Substitutions in a nanobody modelled against a Waedenswilvirus virion structural protein

The starting design is a 113-residue nanobody (VHH) that sets all three CDRs against the strands and adjoining loops of a Waedenswilvirus virion structural protein. All structures and binding outcomes here come from computer prediction, not measurement.

The target sequence, possibly one domain of the protein: MTQITFKRGSTFAYRIEIPSSFKDGYFASWEVYAQLRQARNDQGDGLIANLTAEWDSLTKTRAVLIGHPVTKHWPLGEAELDIVFVSSDGFKVSSETITVKIERGITR

The starting nanobody: EVQLVESGGGVVQPGGSLRLSCVASRIIVSFSKMAWYRQTPGNQRDWLATIYAFRGEAYADSVKGRFTVSRDNAKNTVYLQMNSLRPEDTALYYCRDKTGQYWGQGTLVTVSS

A model of the two together, with the target as the first chain:
Amino acid sequence: MTQITFKRGSTFAYRIEIPSSFKDGYFASWEVYAQLRQARNDQGDGLIANLTAEWDSLTKTRAVLIGHPVTKHWPLGEAELDIVFVSSDGFKVSSETITVKIERGITR
Amino acid sequence: EVQLVESGGGVVQPGGSLRLSCVASRIIVSFSKMAWYRQTPGNQRDWLATIYAFRGEAYADSVKGRFTVSRDNAKNTVYLQMNSLRPEDTALYYCRDKTGQYWGQGTLVTVSS
Repeated sequence: MTQITFKRGSTFAYRIEIPSSFKDGYFASWEVYAQLRQARNDQGDGLIANLTAEWDSLTKTRAVLIGHPVTKHWPLGEAELDIVFVSSDGFKVSSETITVKIERGITR
Repeated sequence: EVQLVESGGGVVQPGGSLRLSCVASRIIVSFSKMAWYRQTPGNQRDWLATIYAFRGEAYADSVKGRFTVSRDNAKNTVYLQMNSLRPEDTALYYCRDKTGQYWGQGTLVTVSS
């Protein structure tokens, strides 16, 4: 998944699958973190939200569940997120970037 | 400004129980990874328990069966129920929002022997 179109005001909730080339439990004991930031940021950090990021199963580690409950004030336009994986030894890797187009909802 | 305020610490005899509370503002605890840590003088903060947003809980081996983490979504509060307390449980106890990486100020628990 490399692009999401999201209507603000909804609950932000997505399941990000770990590629099948990784066996079940490959990331056991790894922590996951995710942030959503404005895609175009000339000066600051552009942080929109610290996203909840959790494994679907602490033992199988097949997917990362990401979310945020309150989105009605999120800026419209292009944003980006990735997932940072941190091992128990402190080794860090990042997923590929996912683009998020934040739009207004029609139903209010 | 996220704010985490712990309370419920105090002095208790060995074998006793305490319930710690962590009231959160400007985050929603049901959508956050919330955790409890403790610290003794001269040592790093030790992880005790995590309550996950989408899943259950996890515990350090040293507290399994004695401590229970829970939350009350209506009060935006996370709890740590501590049973069968021992003198080695004496510490400053911290609530943490692991999602946003915020800490509370801590509440002191003393188990007098």

Numbering is sequential along each chain, not an antibody scheme. In CDR1, I28 rests on target P69, F31 lies against target T11, H68 and P69, and K33 reaches target E31, V32, A53 and E54. In CDR2, Y52, A53 and F54 gather around target E54. In CDR3, K98 pairs with target E31 and T99 meets target N50. Each step is compared with the parent, meaning the leading design at that point, and substitutions always refer to the nanobody.

The first step is K98R, at the CDR3 lysine that forms a salt bridge with target E31. Predicted binding is reduced, and the model cannot place the nanobody reliably. Arginine keeps the charge, so its larger, flatter tip may be the difficulty, but there are no dependable contacts to check that against.

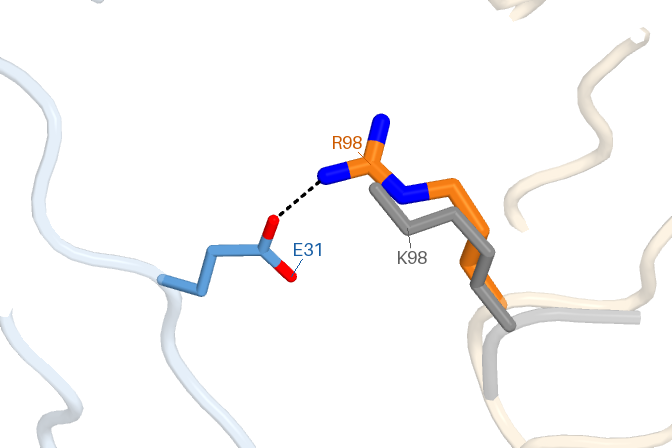
K98R near target E31, with the old side chain in gray, the new one in orange and target residues in blue. Here and below, any dashes link polar atoms that lie close in one sampled model; some don't hold up in repeat predictions, and the text doesn't count them.

S32Y changes a CDR1 serine that only grazes target T52. This is expected to hurt, and the placement of the nanobody is again uncertain. A tyrosine ring may be too much bulk for a position between the contacting residues F31 and K33.

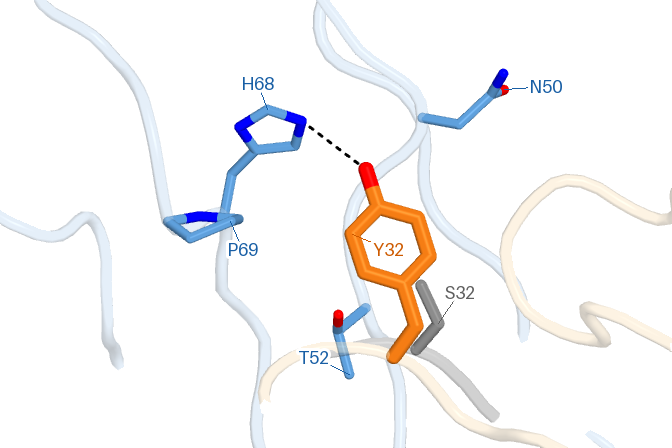
S32Y with target N50, T52, H68 and P69.

Next comes F31W. The phenylalanine lies against target T11, H68 and P69, and its backbone hydrogen bonds to target T52. Predicted binding is greatly improved, and this becomes the parent. Tryptophan keeps those contacts and also reaches target G67. Glycine has no side chain and leaves the backbone open to a flat ring, so the broader indole probably covers this patch more completely.

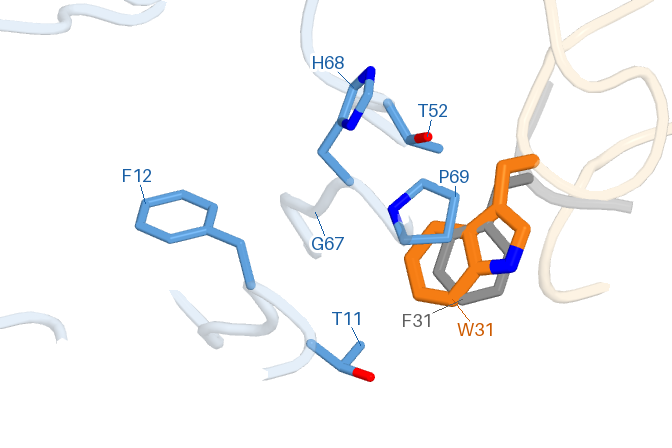
F31W with target T11, G67, H68 and P69.

Y52R/F54Q replaces two CDR2 rings together. Y52 sits against target E54 and L58, while F54 contacts target T52, E54 and L65 and makes a backbone hydrogen bond to that same glutamate. The pair is expected to hurt badly, and no trustworthy binding geometry emerges. Flexible polar side chains are plausibly poor partners for the target's leucines, although this step cannot divide the blame.

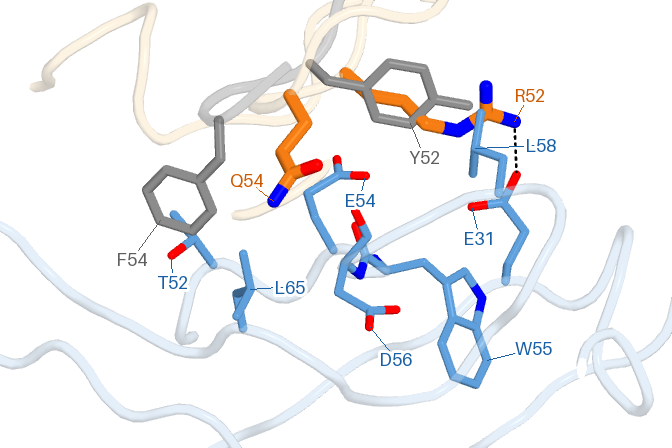
Y52R/F54Q with target T52, E54, L58 and L65.

F54W enlarges the ring that lies on target T52, E54 and L65. Predicted binding is essentially unchanged, so the parent keeps F54. The tryptophan holds the old contacts and extends to target I66 and G67. There is evidently room for it, but touching more residues brings no clear benefit here.

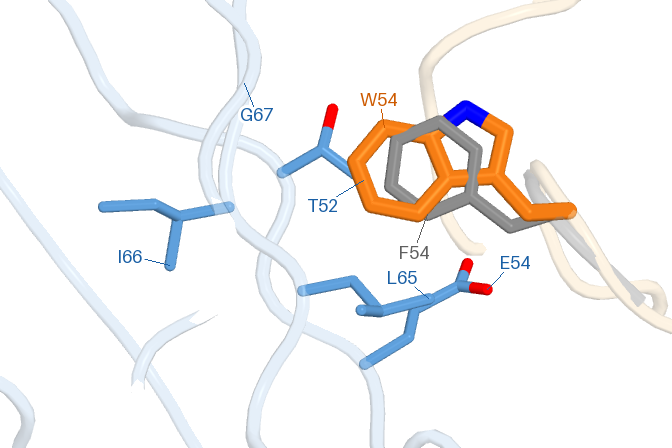
F54W with target T52, E54, L65, I66 and G67.

T99G removes the CDR3 side chain that leans on target N50. The result is reduced predicted binding. Glycine only brushes target Y33 and N50, so the likely cost is lost packing, perhaps along with a more flexible loop.

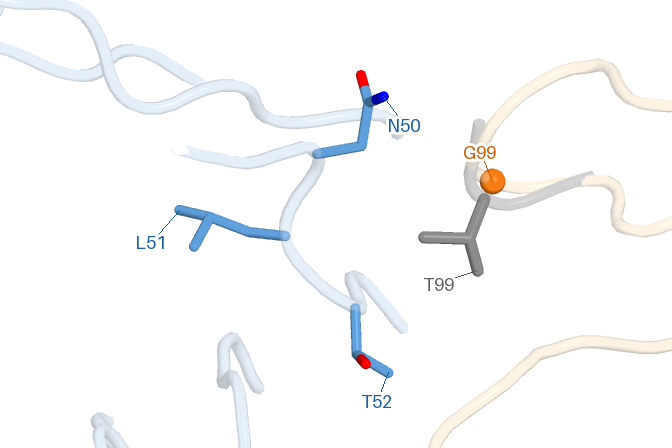
T99G with target N50, L51 and T52.

With Y52W, the tyrosine against target E54 and L58 becomes a larger aromatic. Predicted binding is reduced. The tryptophan touches the same residues and nanobody Y102 gains a hydrogen bond to target N50, but nanobody K33 loses its hydrogen bond to the backbone of target A53. The extra bulk may shift the interface enough to disturb that lysine.

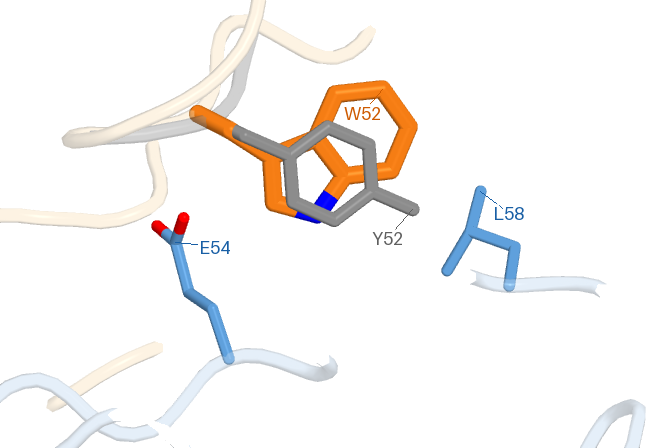
Y52W with target E54 and L58.

F54N puts a small amide in place of the ring that covers target T52, E54 and L65. A large reduction in binding is predicted, with no reliable placement of the nanobody. Since tryptophan is tolerated here, the position seems to need a broad, largely nonpolar surface that asparagine cannot supply.

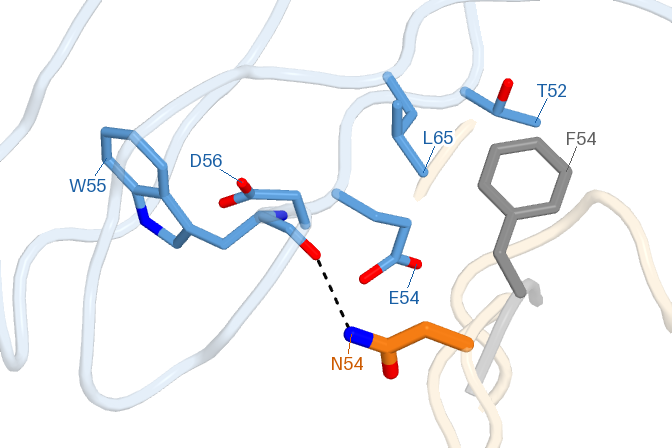
F54N with target T52, E54 and L65.

Y52R now appears alone, again replacing the ring against target E54 and L58. It is expected to hurt. Arginine still touches target E54, but forms no salt bridge with it and no longer meets target L58. Nanobody K33 also loses its hydrogen bonds to the backbone of target V32 and A53. A nearby acid does not guarantee an ion pair, and the ring's packing appears to be worth more than the charge.

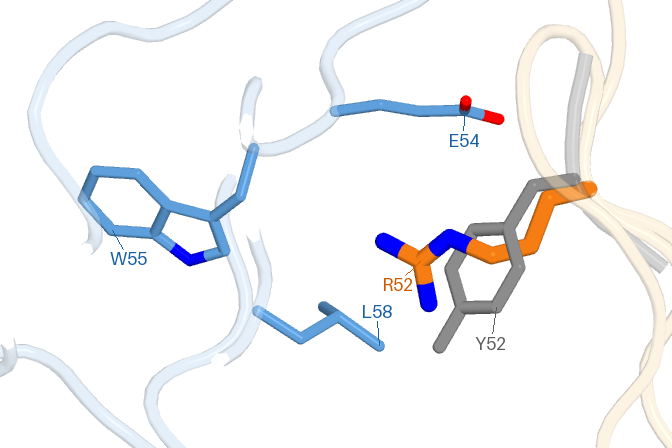
Y52R with target E54, W55 and L58.

G100S adds a small side chain to a CDR3 glycine that has only marginal contact with target N50. Predicted binding stays about the same, and the substitution is not kept. Serine makes fuller contact with target N50, apparently without contributing much.

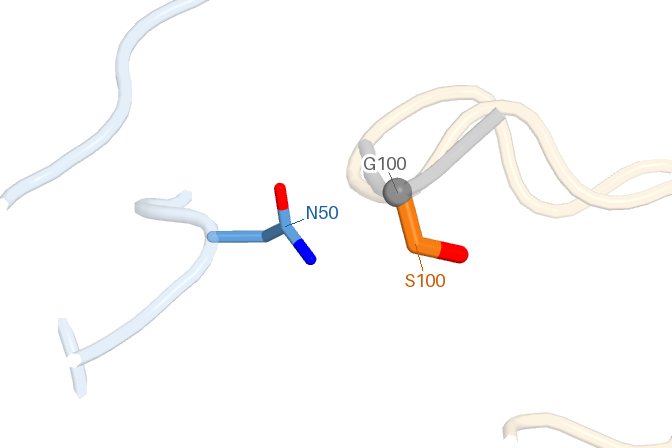
G100S beside target N50.

G100T puts a branched side chain on that same glycine at the edge of target N50. Again predicted binding is more or less unchanged, and G100 stays. Threonine rests against the asparagine as serine does, which suggests that this position accepts small residues without rewarding them.

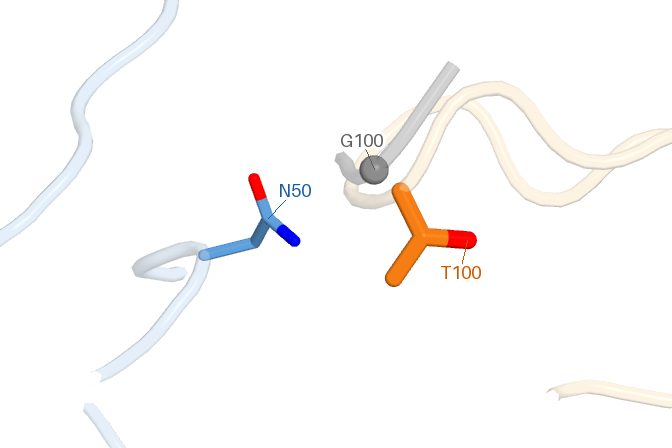
G100T beside target N50.

T99V swaps a hydroxyl for a methyl group on the threonine that contacts target N50. Predicted binding is improved, and V99 joins W31 in the parent. Valine touches target T52 as well as N50, while nanobody K33 gives up its salt bridge with target E31. Taken with the glycine result, this suggests that the position mainly supplies compact packing and does not need a hydroxyl. It also shows that the K33 salt bridge can be lost in a design that ranks higher.

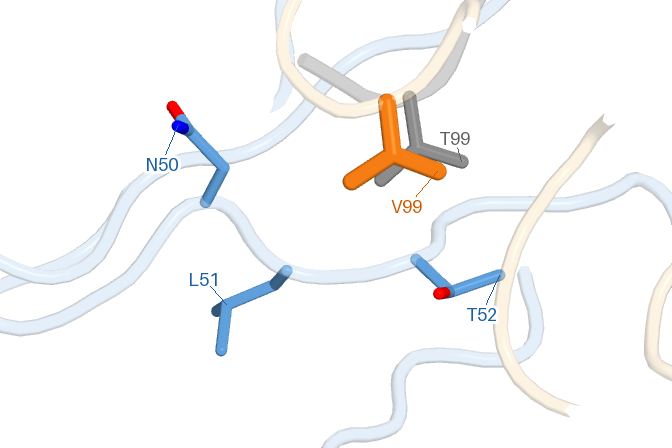
T99V with target N50, L51 and T52.

R55T shortens a CDR2 arginine that hydrogen bonds to the backbone of target W55 and lies along target L58. The change is expected to help and is carried forward. Threonine loses both interactions and instead sits against target D56. The contacts alone do not explain the gain, though a short side chain may cost less to hold still than a long, flexible one.

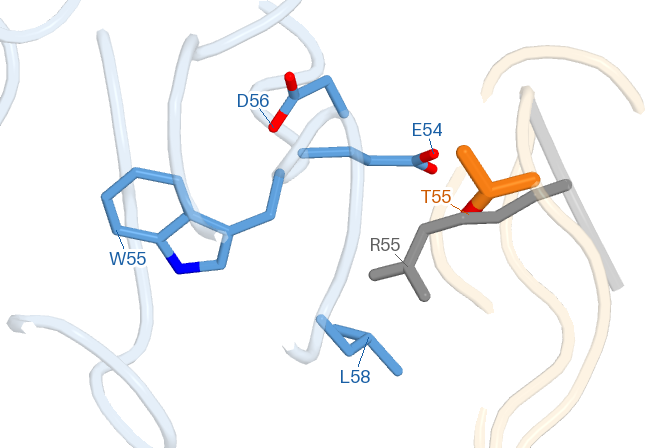
R55T with target E54, W55, D56 and L58.

Y52K brings a different positive side chain to the tyrosine's place on target E54 and L58. Predicted binding drops sharply. Like arginine, lysine touches target E54 without a salt bridge and leaves target L58. Nanobody F54 gains contact with target I66, and nanobody T55 gains hydrogen bonds to target E54, but these apparently cannot make up for the missing ring.

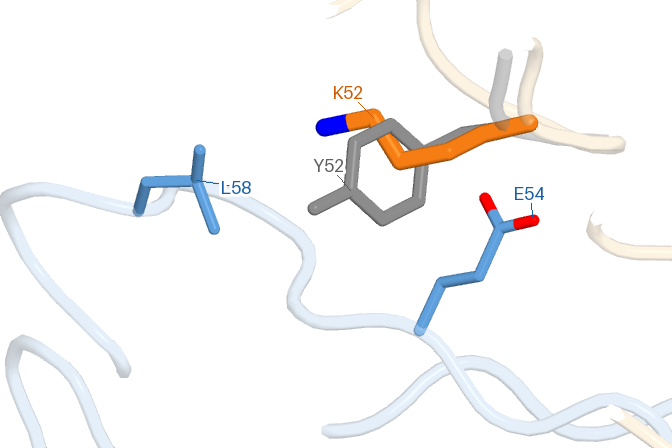
Y52K with target E54 and L58.

Y52V exchanges that ring on target E54 and L58 for a small hydrophobic side chain. This is expected to hurt severely, and the model settles on no dependable complex. Being nonpolar is seemingly not enough, as valine is probably too short to span the surface that tyrosine covers.

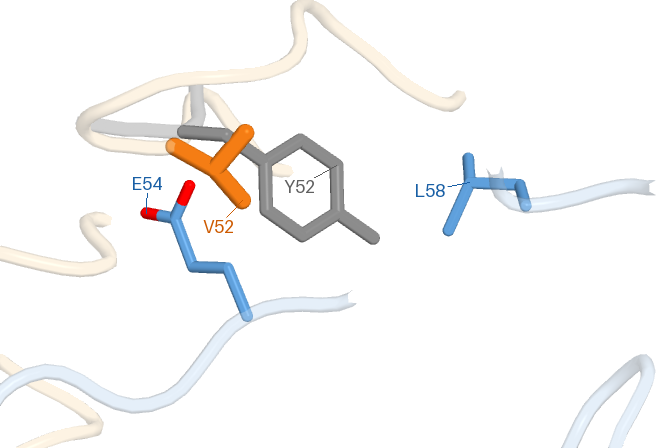
Y52V with target E54 and L58.

Y52F/F54W removes the hydroxyl from the ring on target E54 and L58, and enlarges the ring on target T52, E54 and L65. Together they improve predicted binding, and both enter the parent. F52 keeps the tyrosine's contacts, and W54 adds target I66 and G67. Nanobody T55 now hydrogen bonds to target E54, using its backbone as well as its side chain, and to the backbone of target W55, so the loop may be seated more snugly. F54W was neutral in an earlier parent and Y52F has not been tried alone, so the credit belongs to the pair.

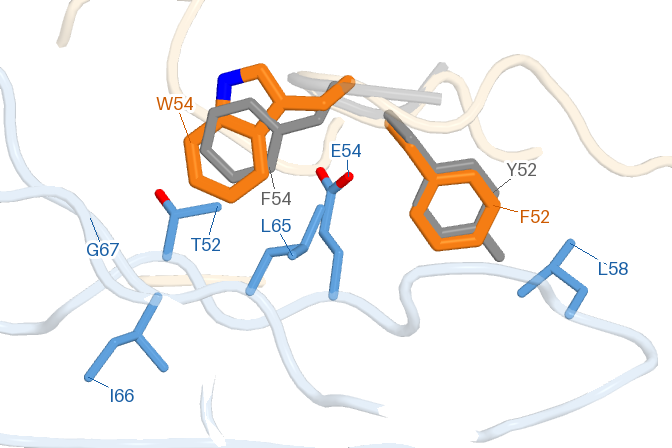
Y52F/F54W with target T52, E54, L58, L65, I66 and G67.

W31D/A53I changes two loops at once. W31 covers target T11, G67, H68 and P69 and hydrogen bonds through its backbone to target T52, while nanobody A53 makes a backbone hydrogen bond to target E54. Predicted binding is strongly reduced. Aspartate retains only the contact with target P69. Isoleucine keeps the backbone bond and presses against target T52 and E54, but nanobody W54 loses target T52 and I66, and nanobody T55 loses its bond to target W55. Uncovering the CDR1 patch and crowding CDR2 are both plausible causes, and this step does not separate them.

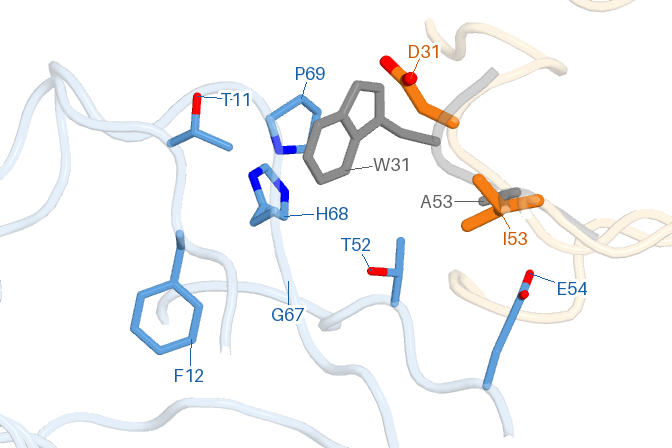
W31D/A53I with target T11, T52, E54, G67, H68 and P69.

W54N replaces the indole that stretches across target T52, E54, L65, I66 and G67. The model predicts a large loss of binding. Asparagine preserves the backbone hydrogen bond to target E54 but none of the packing. This agrees with F54N and suggests that the backbone bond needs the support of a ring.

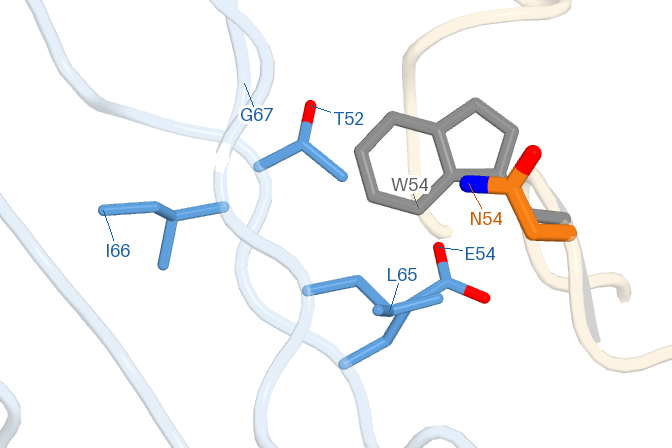
W54N with target T52, E54, L65, I66 and G67.

S32Y returns in the current parent, where the serine lightly touches target T52 and E54. It reduces predicted binding here too. The tyrosine only skims target N50, T52 and H68, and a new hydrogen bond from nanobody K98 to target Y33 does not compensate. The ring seems to add bulk without finding a surface to lie on.

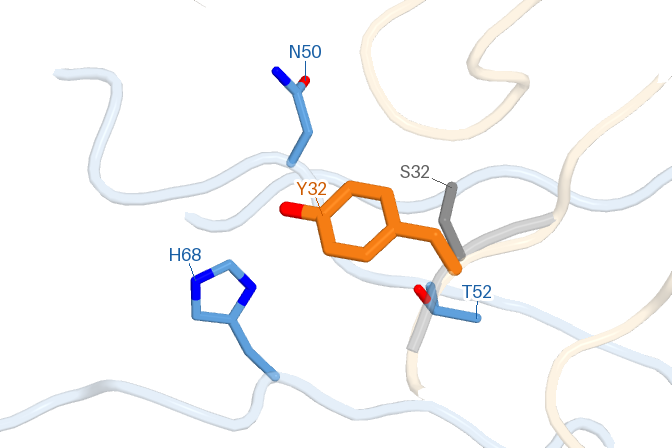
S32Y with target N50, T52 and H68.

The best design overall is therefore F31W/Y52F/F54W/R55T/T99V. Its predicted binding is greatly improved over the start, and its interface is modelled with confidence.

Its sequence is: EVQLVESGGGVVQPGGSLRLSCVASRIIVSWSKMAWYRQTPGNQRDWLATIFAWTGEAYADSVKGRFTVSRDNAKNTVYLQMNSLRPEDTALYYCRDKVGQYWGQGTLVTVSS

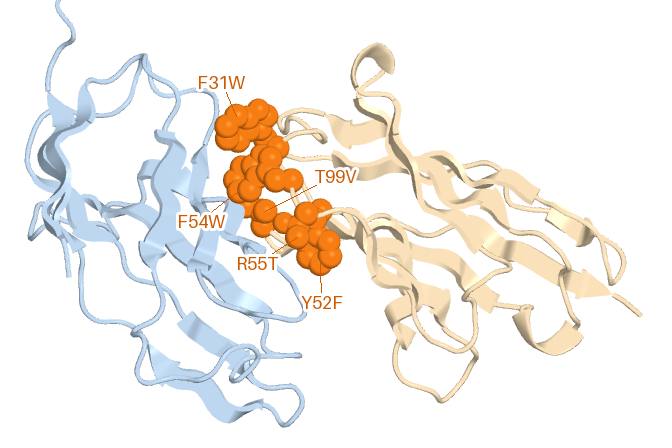
The whole final complex, with the target in pale blue, the nanobody in pale orange and the side chains that differ from the start as orange spheres.

For this target, the predictions favor three aromatic side chains on the nanobody. Position 31 does best with tryptophan over target T11 and G67 to P69, next to nanobody I28. Position 52 wants a ring the size of phenylalanine or tyrosine against target E54 and L58. Position 54 takes phenylalanine or tryptophan over target T52, E54 and L65, and the leading combination is F52 with W54.

Around those rings, the predictions favor threonine at 55, valine at 99 against target N50 and T52, and lysine at 98 paired with target E31. The leading design also keeps hydrogen bonds from nanobody K33 to the backbone of target V32 and A53, and from the CDR2 backbone to target E54. Position 100 appears indifferent among glycine, serine and threonine. The models argue against lysine, arginine, valine or tryptophan at 52, asparagine at 54, tyrosine at 32, arginine at 98, glycine at 99 and the W31D/A53I pair. Despite the acidic residues on this face of the target, well-fitted rings are predicted to serve better than added positive charge.